User: The target is a four helix bundle protein from Bacteroidaceae: MALTEELPIYRATYRLLNMLIRATQDFPRFYRYSLGTRMVDICLDMSMLLYKANSSYEKVELIREFLAKFGMLQMLLRVCAEQQVIDTKKVTVFALEMEKIGKQSTGWKQYNEKGQAKNGIKQ

The starting minibinder is: MTKEELKKLIKKLQKEFLEQYFDLQDSPGSDPEERKKKLKNLRKIKKKLFKTYKELGEDDDDFDLFV

Co-folded model of the target and the binder:
């Protein structure tokens, strides 16, 4: 079993977490604790779900929880763009990293769903 | 391209990338092939954006073009 910290999706999530922490320092005060802190907390939850999934035999539900959290984070990024909390360049940098996470999580989900389908067919 | 033209192109590509990225979030779409085509186009914009940033040559710690 590979260490969680060695997984590409964990590395991308960890990088995103650091980017969010740095960006929230520049958020307008009105948004810093209501929006910025929530985004950081969601990304922390995503990291915890990766640790749980890496040590679990049945990963599909944990992957679904990760994707739900990721979807909320993507929605909050869109809110940041619409409210002009961060400029377009920074929104783009976040979206680029999130696109990478989305690609990796889709592959991860599909791999684990194939394992479930095989088991269902045999039974 | 001049430095000013590259900066204008970067801004255009950023907007195009974000519009298509958020469009993917608005269409949870059940058609995997259509989603795959949209993701392919998004990646094409991403590659052009990275290439254009590289050509501009400005150092920017907030934007990691090699990842």
């Amino acid at each position: 079993m590979a260490l969680t910290e060695e997984l590409p999706i964990y590395r991308a999530t960890y990088r995103l977490l650091n980017m969010l922490i740095r960006a929230t320092q520049d958020f307008p005060r009105f948004y810093r604790y209501s929006l910025g802190t929530r985004m950081v907390d969601i990304c922390l939850d995503m990291s915890m779900l990766l640790y749980k999934a890496n040590s679990s035999y049945e990963k599909v539900e944990l992957i679904r929880e990760f994707l739900a959290k990721f979807g909320m984070l993507q929605m909050l990024l869109r809110v940041c763009a619409e409210q002009q909390v961060i400029d377009t360049k920074k929104v783009t940098v976040f979206a680029l990293e999130m696109e990478k996470i989305g690609k990796q999580s889709t592959g991860w989900k599909q791999y684990n769903e194939k394992g479930q389908a095989k088991n269902g067919i045999k039974q | 391209m001049t430095k000013e033209e590259l900066k204008k192109l970067i801004k255009k590509l950023q907007k195009e990338f974000l519009e298509q990225y958020f469009d993917l979030q608005d269409s949870p779409g059940s058609d995997p092939e259509e989603r795959k085509k949209k993701l392919k186009n998004l990646r094409k914009i991403k590659k052009k954006l990275f290439k254009t940033y590289k050509e501009l040559g400005e150092d920017d710690d907030d934007f990691d073009l090699f990842v």

Every structure and binding outcome discussed here is computed, not measured.

The first round changes binder phenylalanines 22 and 50 to tyrosine. Phe22 rests against target Leu77 and Arg78, and Phe50 against Leu96. How does predicted affinity change?

Advisor: Predicted affinity falls, so the starting design remains the reference, the best so far and the base for new mutations. Tyr22, in the first helix, keeps target Arg78 but loses Leu77, while Tyr50, in the second, keeps Leu96. A hydroxyl may suit the greasy surface around Leu77 poorly.

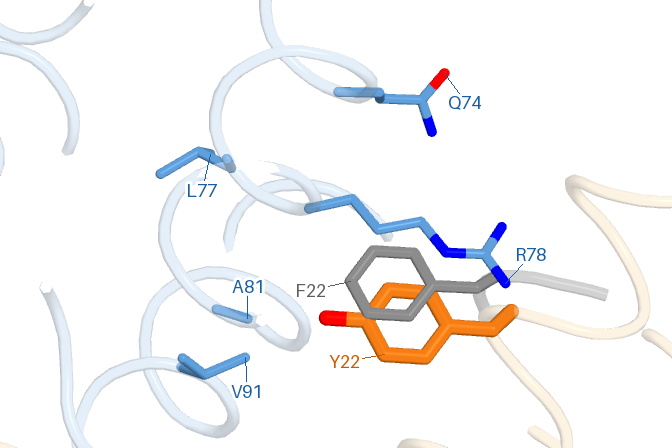
Binder phenylalanine 22 to tyrosine near target Leu77 and Arg78, with the old side chain gray, the new orange and target residues blue. In every panel, a dashed line is a polar contact in that particular model; the text goes by what most predictions agree on, which may be fewer bonds.

User: Is changing binder phenylalanine 17 and tyrosine 21 to valine, plus tyrosine 53 to alanine, likely to harm binding? Phe17 touches target Ala95 and Leu96. Tyr21 hydrogen-bonds to target Gln74 and meets Ala95 and Glu99, while Tyr53 grazes Lys89.

Advisor: Yes, likely very harmful. No reliable binding arrangement is predicted, perhaps because valines cannot fill the space the rings leave.

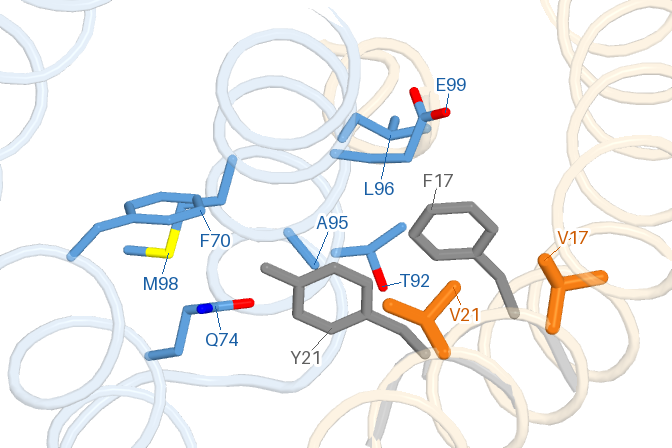
Binder tyrosine 21 and phenylalanine 17 to valine, overlaid on the reference pose near target Gln74, Ala95 and Leu96.

User: Binder leucine 18 to methionine and tyrosine 53 to aspartate: good idea or bad? Leu18 sits against target Val91 and Thr92, and Tyr53 brushes Lys89.

Advisor: Bad idea; predicted binding drops sharply. The binder's placement becomes uncertain, leaving no contacts to show which mutation is responsible.

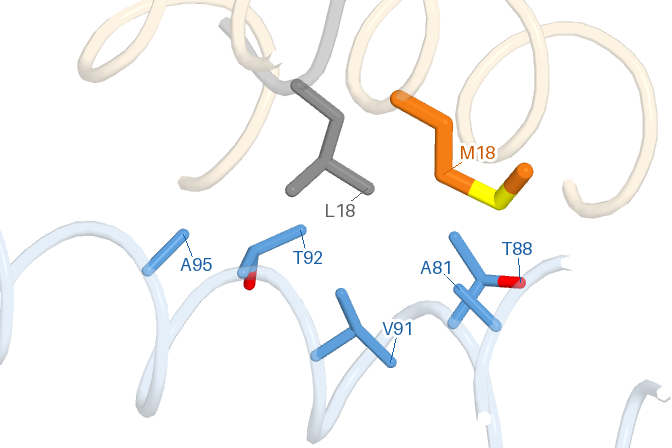
Binder leucine 18 to methionine near target Val91 and Thr92.

User: Describe the effect of binder phenylalanine 17 to alanine and tyrosine 53 to tryptophan. Phe17 covers target Ala95 and Leu96, while Tyr53 hardly reaches Lys89.

Advisor: Predicted affinity falls steeply, with no dependable complex. Alanine probably leaves a hydrophobic gap, though the bulky tryptophan may also interfere.

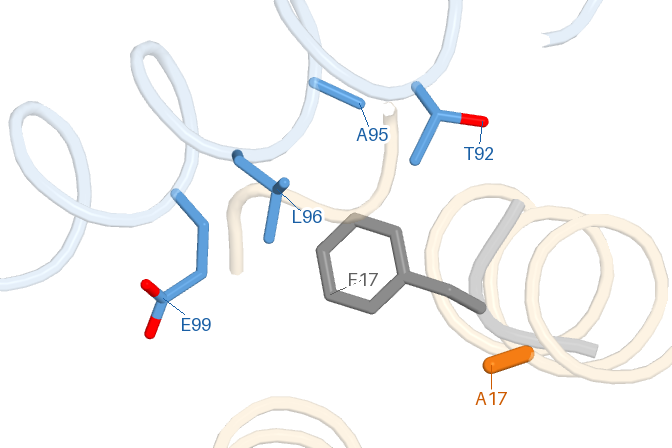
Binder phenylalanine 17 to alanine, overlaid on the reference pose near target Ala95 and Leu96.

User: Are binder glutamine 14 to asparagine and leucine 49 to methionine likely to hurt? Gln14 contacts target Lys89 and Thr92, and Leu49 skims Thr92 and Leu96.

Advisor: Yes, they are predicted to weaken binding. Asn14 keeps target Thr92 but loses Lys89, possibly through shorter reach. Met49 settles against target Leu96, and the binder gains contacts with Val91 and Val93, so packing alone doesn't explain the decline.

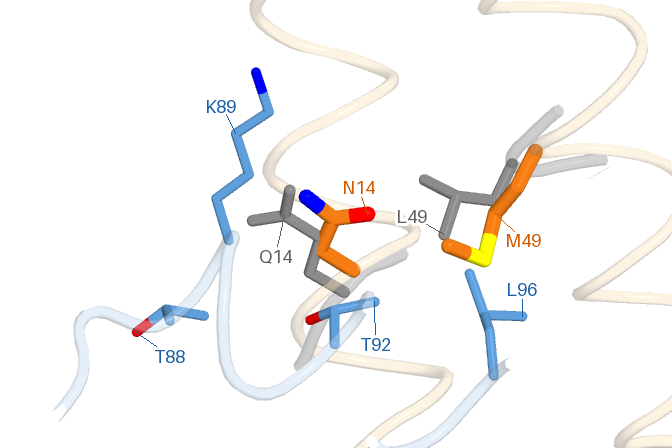
Binder glutamine 14 to asparagine and leucine 49 to methionine near target Lys89, Thr92 and Leu96.

User: Binder phenylalanine 22 to methionine and aspartate 60 to glutamate: good or bad? Phe22 meets target Leu77 and Arg78, and Asp60, in a loop, forms a salt bridge with target Lys89.

Advisor: Bad; modelled binding drops greatly, and no convincing placement emerges. Glutamate preserves the charge, so losing the rigid ring is a plausible cause, though not an isolated one.

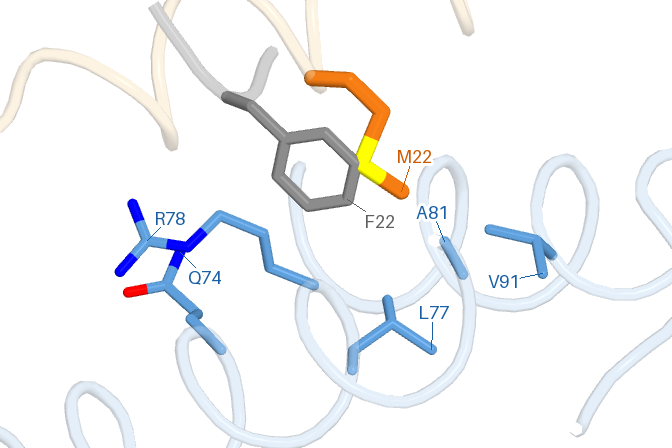
Binder phenylalanine 22 to methionine near target Leu77 and Arg78.

User: What follows from binder glutamine 25 to proline, phenylalanine 50 to isoleucine and aspartate 62 to lysine? The originals touch target Gln74, Leu96 and Lys90 respectively, the last through a salt bridge.

Advisor: Predicted affinity falls. Pro25 and Ile50 make no lasting contact, and Lys62 lies against target Lys89. Binder Phe22 gains contacts, but the salt bridges to target Arg78, Lys89 and Lys90 disappear. Proline may disturb the helix, and lysine may be unwelcome beside positive charges.

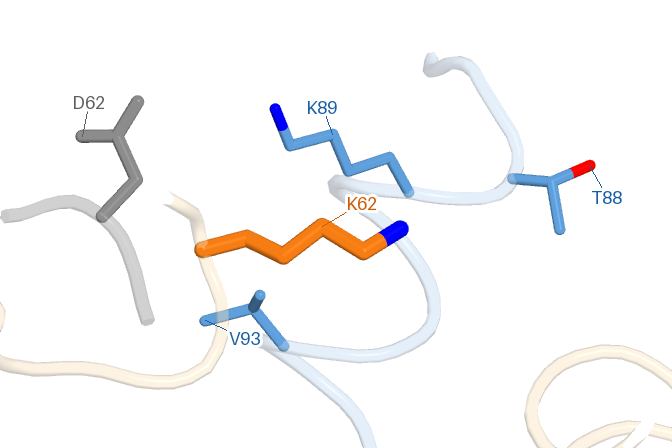
Binder aspartate 62 to lysine near target Lys89 and Val93, with the old binder overlaid on the new pose.

User: Is harm likely from binder tyrosine 21 to leucine, aspartate 62 to proline and aspartate 64 to glutamate? Tyr21 engages target Gln74, Ala95 and Glu99, Asp62 pairs with Lys90, and Asp64 grazes Arg15.

Advisor: Yes, severe harm is predicted, with no trustworthy docking. Removing the tyrosine's hydrogen bond and the loop's salt bridge could both contribute.

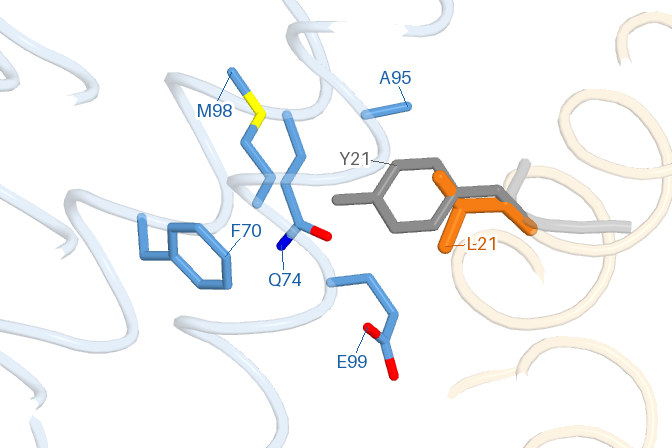
Binder tyrosine 21 to leucine, overlaid on the reference pose near target Gln74, Ala95 and Glu99.

User: Binder phenylalanine 17 to tyrosine and arginine 43 to glutamine: good idea or bad? Phe17 lies on target Ala95 and Leu96, and Arg43, in the second helix, sits near the target's positive Lys103.

Advisor: Good idea; predicted affinity rises, and this becomes the reference. Tyr17 keeps the ring's contacts, both new residues hydrogen-bond to target Glu99, and binder Leu42 now touches it too. The gain may come from partnering that carboxylate, relieving charge repulsion, or both.

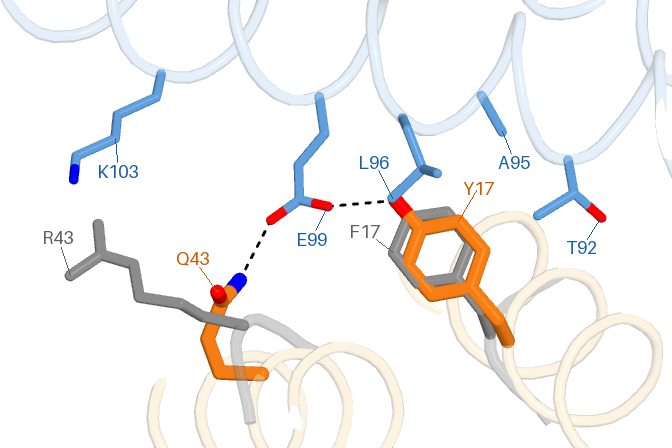
Binder phenylalanine 17 to tyrosine and arginine 43 to glutamine near target Glu99 and Lys103.

User: Describe the effect of binder leucine 18 to valine, proline 28 to lysine and phenylalanine 63 to methionine. Leu18 touches target Val91 and Thr92. In the loops, Pro28 has no stable partner and Phe63 meets target Lys89 and Val93.

Advisor: Predicted affinity rises, and all three mutations join the reference. Val18 keeps the same partners, Lys28 brushes target Gln74, and Met63 moves to Leu96. Binder Gln14 gains a backbone hydrogen bond with target Thr92. The smaller valine might let the helix seat closer, but the effects aren't separated.

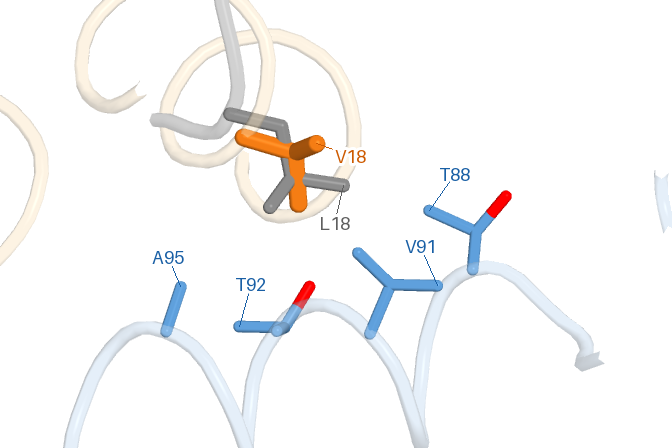
Binder leucine 18 to valine near target Val91 and Thr92.

User: Are binder lysine 15 to tyrosine, tyrosine 17 to methionine and phenylalanine 66 to methionine likely to hurt? Lys15 grazes target Thr88, Tyr17 engages Ala95, Leu96 and Glu99, and Phe66, in the tail, meets Leu96, Glu97 and Lys100.

Advisor: Yes, expected binding is far weaker, with no reliable arrangement. Methionine offers neither a flat ring nor a hydroxyl for target Glu99, which may explain the loss.

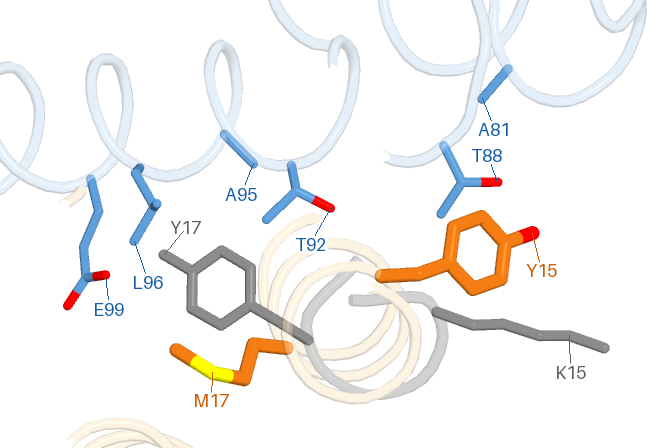
Binder tyrosine 17 to methionine and lysine 15 to tyrosine, overlaid on the reference pose near target Thr88, Leu96 and Glu99.

User: Binder tyrosine 21 to leucine, glutamine 43 to arginine and leucine 49 to phenylalanine: good or bad? Tyr21 and Gln43 hydrogen-bond to target Gln74 and Glu99 respectively, and Leu49 skims Thr92.

Advisor: Bad; predicted binding drops sharply. Leu21 retains only target Ala95, Arg43 and Phe49 find no steady partners, and the first helix loses contacts with target Thr92 and Leu77. Lost hydrogen bonds and looser packing probably combine.

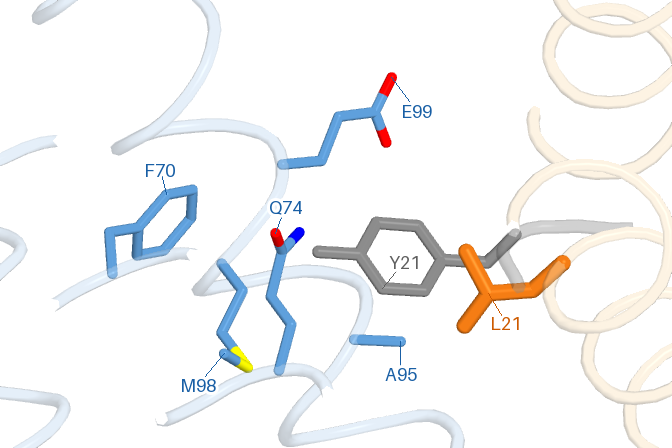
Binder tyrosine 21 to leucine near target Gln74, Ala95 and Glu99.

User: What happens with binder glutamine 14 to leucine and lysine 15 to aspartate? Gln14 touches target Lys89 and Thr92, with a backbone hydrogen bond to the latter, and Lys15 brushes Thr88.

Advisor: Predicted affinity falls greatly, although both positions keep their contacts. Elsewhere, some new packing appears, but binder Tyr17 loses its bond to target Glu99, and binder Phe50 and Met63 leave Leu96. The interface may shift, for reasons the local contacts don't reveal.

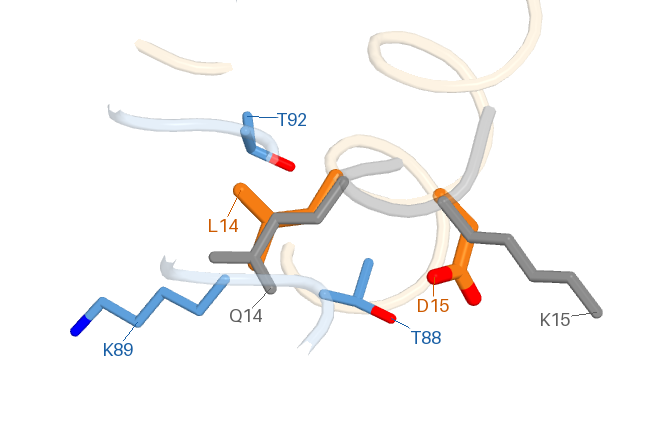
Binder glutamine 14 to leucine and lysine 15 to aspartate near target Thr88, Lys89 and Thr92.

User: Is harm likely from binder tyrosine 21 to methionine and phenylalanine 22 to isoleucine? Tyr21 contacts target Gln74, Ala95 and Glu99, and Phe22 contacts Leu77 and Arg78.

Advisor: Yes, a large loss is predicted, and the binder has no clear placement. Aliphatic side chains probably cannot replace the broad surface of these neighboring rings.

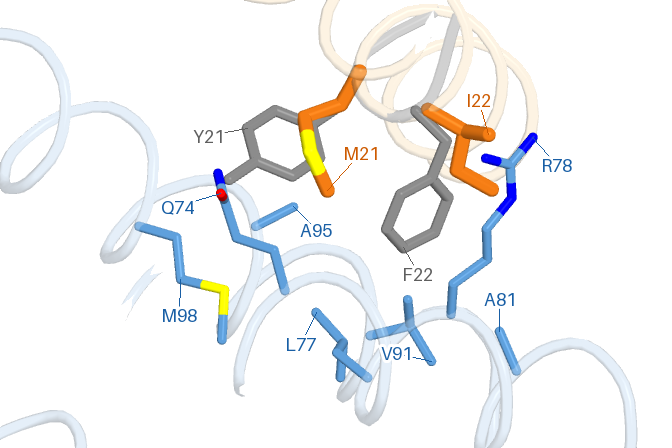
Binder tyrosine 21 to methionine and phenylalanine 22 to isoleucine, overlaid on the reference pose near target Gln74, Leu77 and Arg78.

User: Binder phenylalanine 50 to leucine and aspartate 60 to proline: good idea or bad? Phe50 rests on target Leu96, and Asp60 pairs with Lys89.

Advisor: Good idea; computed affinity rises, making this the reference. Leu50 has no lasting target contact, but Pro60 meets target Leu96 and makes a backbone hydrogen bond with Arg15. Binder Leu49 also reaches Leu96, and binder Asp61 forms a salt bridge with target Lys100, despite nearing the negative Glu97. Proline may steer the tail into a more favorable position, though leucine could contribute.

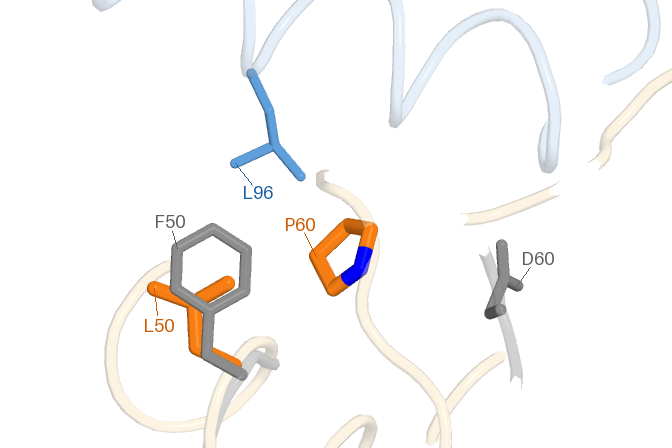
Binder aspartate 60 to proline and phenylalanine 50 to leucine near target Leu96, with the old binder overlaid on the new pose.

User: Describe the effect of binder lysine 15 to arginine and tyrosine 53 to glutamine. Lys15 grazes target Thr88, and Tyr53 lightly touches Thr92, Val93 and Leu96.

Advisor: Predicted affinity falls. Arg15 still grazes Thr88, while Gln53 has no steady partner. The backbone hydrogen bonds with target Thr92 and Arg15 vanish, and binder Leu49 leaves Leu96. Tyr53 may therefore brace its neighbors.

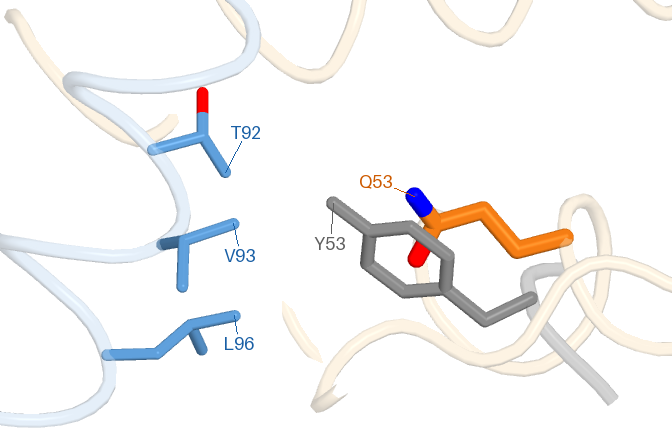
Binder tyrosine 53 to glutamine near target Thr92, Val93 and Leu96.

User: Which design is best overall, and what does this target want?

Advisor: The reference from round fifteen, with a confidently modelled interface and far better predicted binding than the start: MTKEELKKLIKKLQKEYVEQYFDLQDSKGSDPEERKKKLKNLQKIKKKLLKTYKELGEDPDDMDLFV

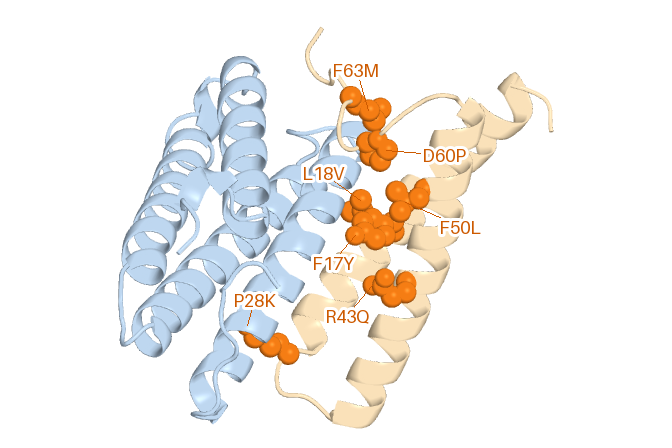
The final complex, with the target pale blue, the binder pale orange and side chains that differ from the start as orange spheres.

Mutations always come in groups here, so individual preferences are inferences. The predictions favor an aromatic core on the binder's first helix: Tyr17 over target Ala95 and Leu96, Tyr21 bonded to Gln74, and Phe22 against Arg78 and Met98. Beside it, they favor compact Val18 on target Val91 and Thr92, polar Gln14 and Gln25 at target Thr92 and Gln74, and acidic Asp26 opposite Arg78.

Target Glu99 appears to want hydrogen-bond donors and a countercharge, supplied by binder Tyr17, Gln43 and Lys46. Target Leu96 takes nonpolar cover from binder Leu49 and Pro60. In the binder's tail, acidic Asp61 pairs with target Arg15 and Lys100, while hydrophobic Leu65 and Phe66 cover patches around target Val93 and Met19.

The predictions disfavor designs that remove rings at binder positions 17, 21 or 22, replace Gln14 or Tyr53, or put positive charges at positions 43 or 62, near the target's lysines.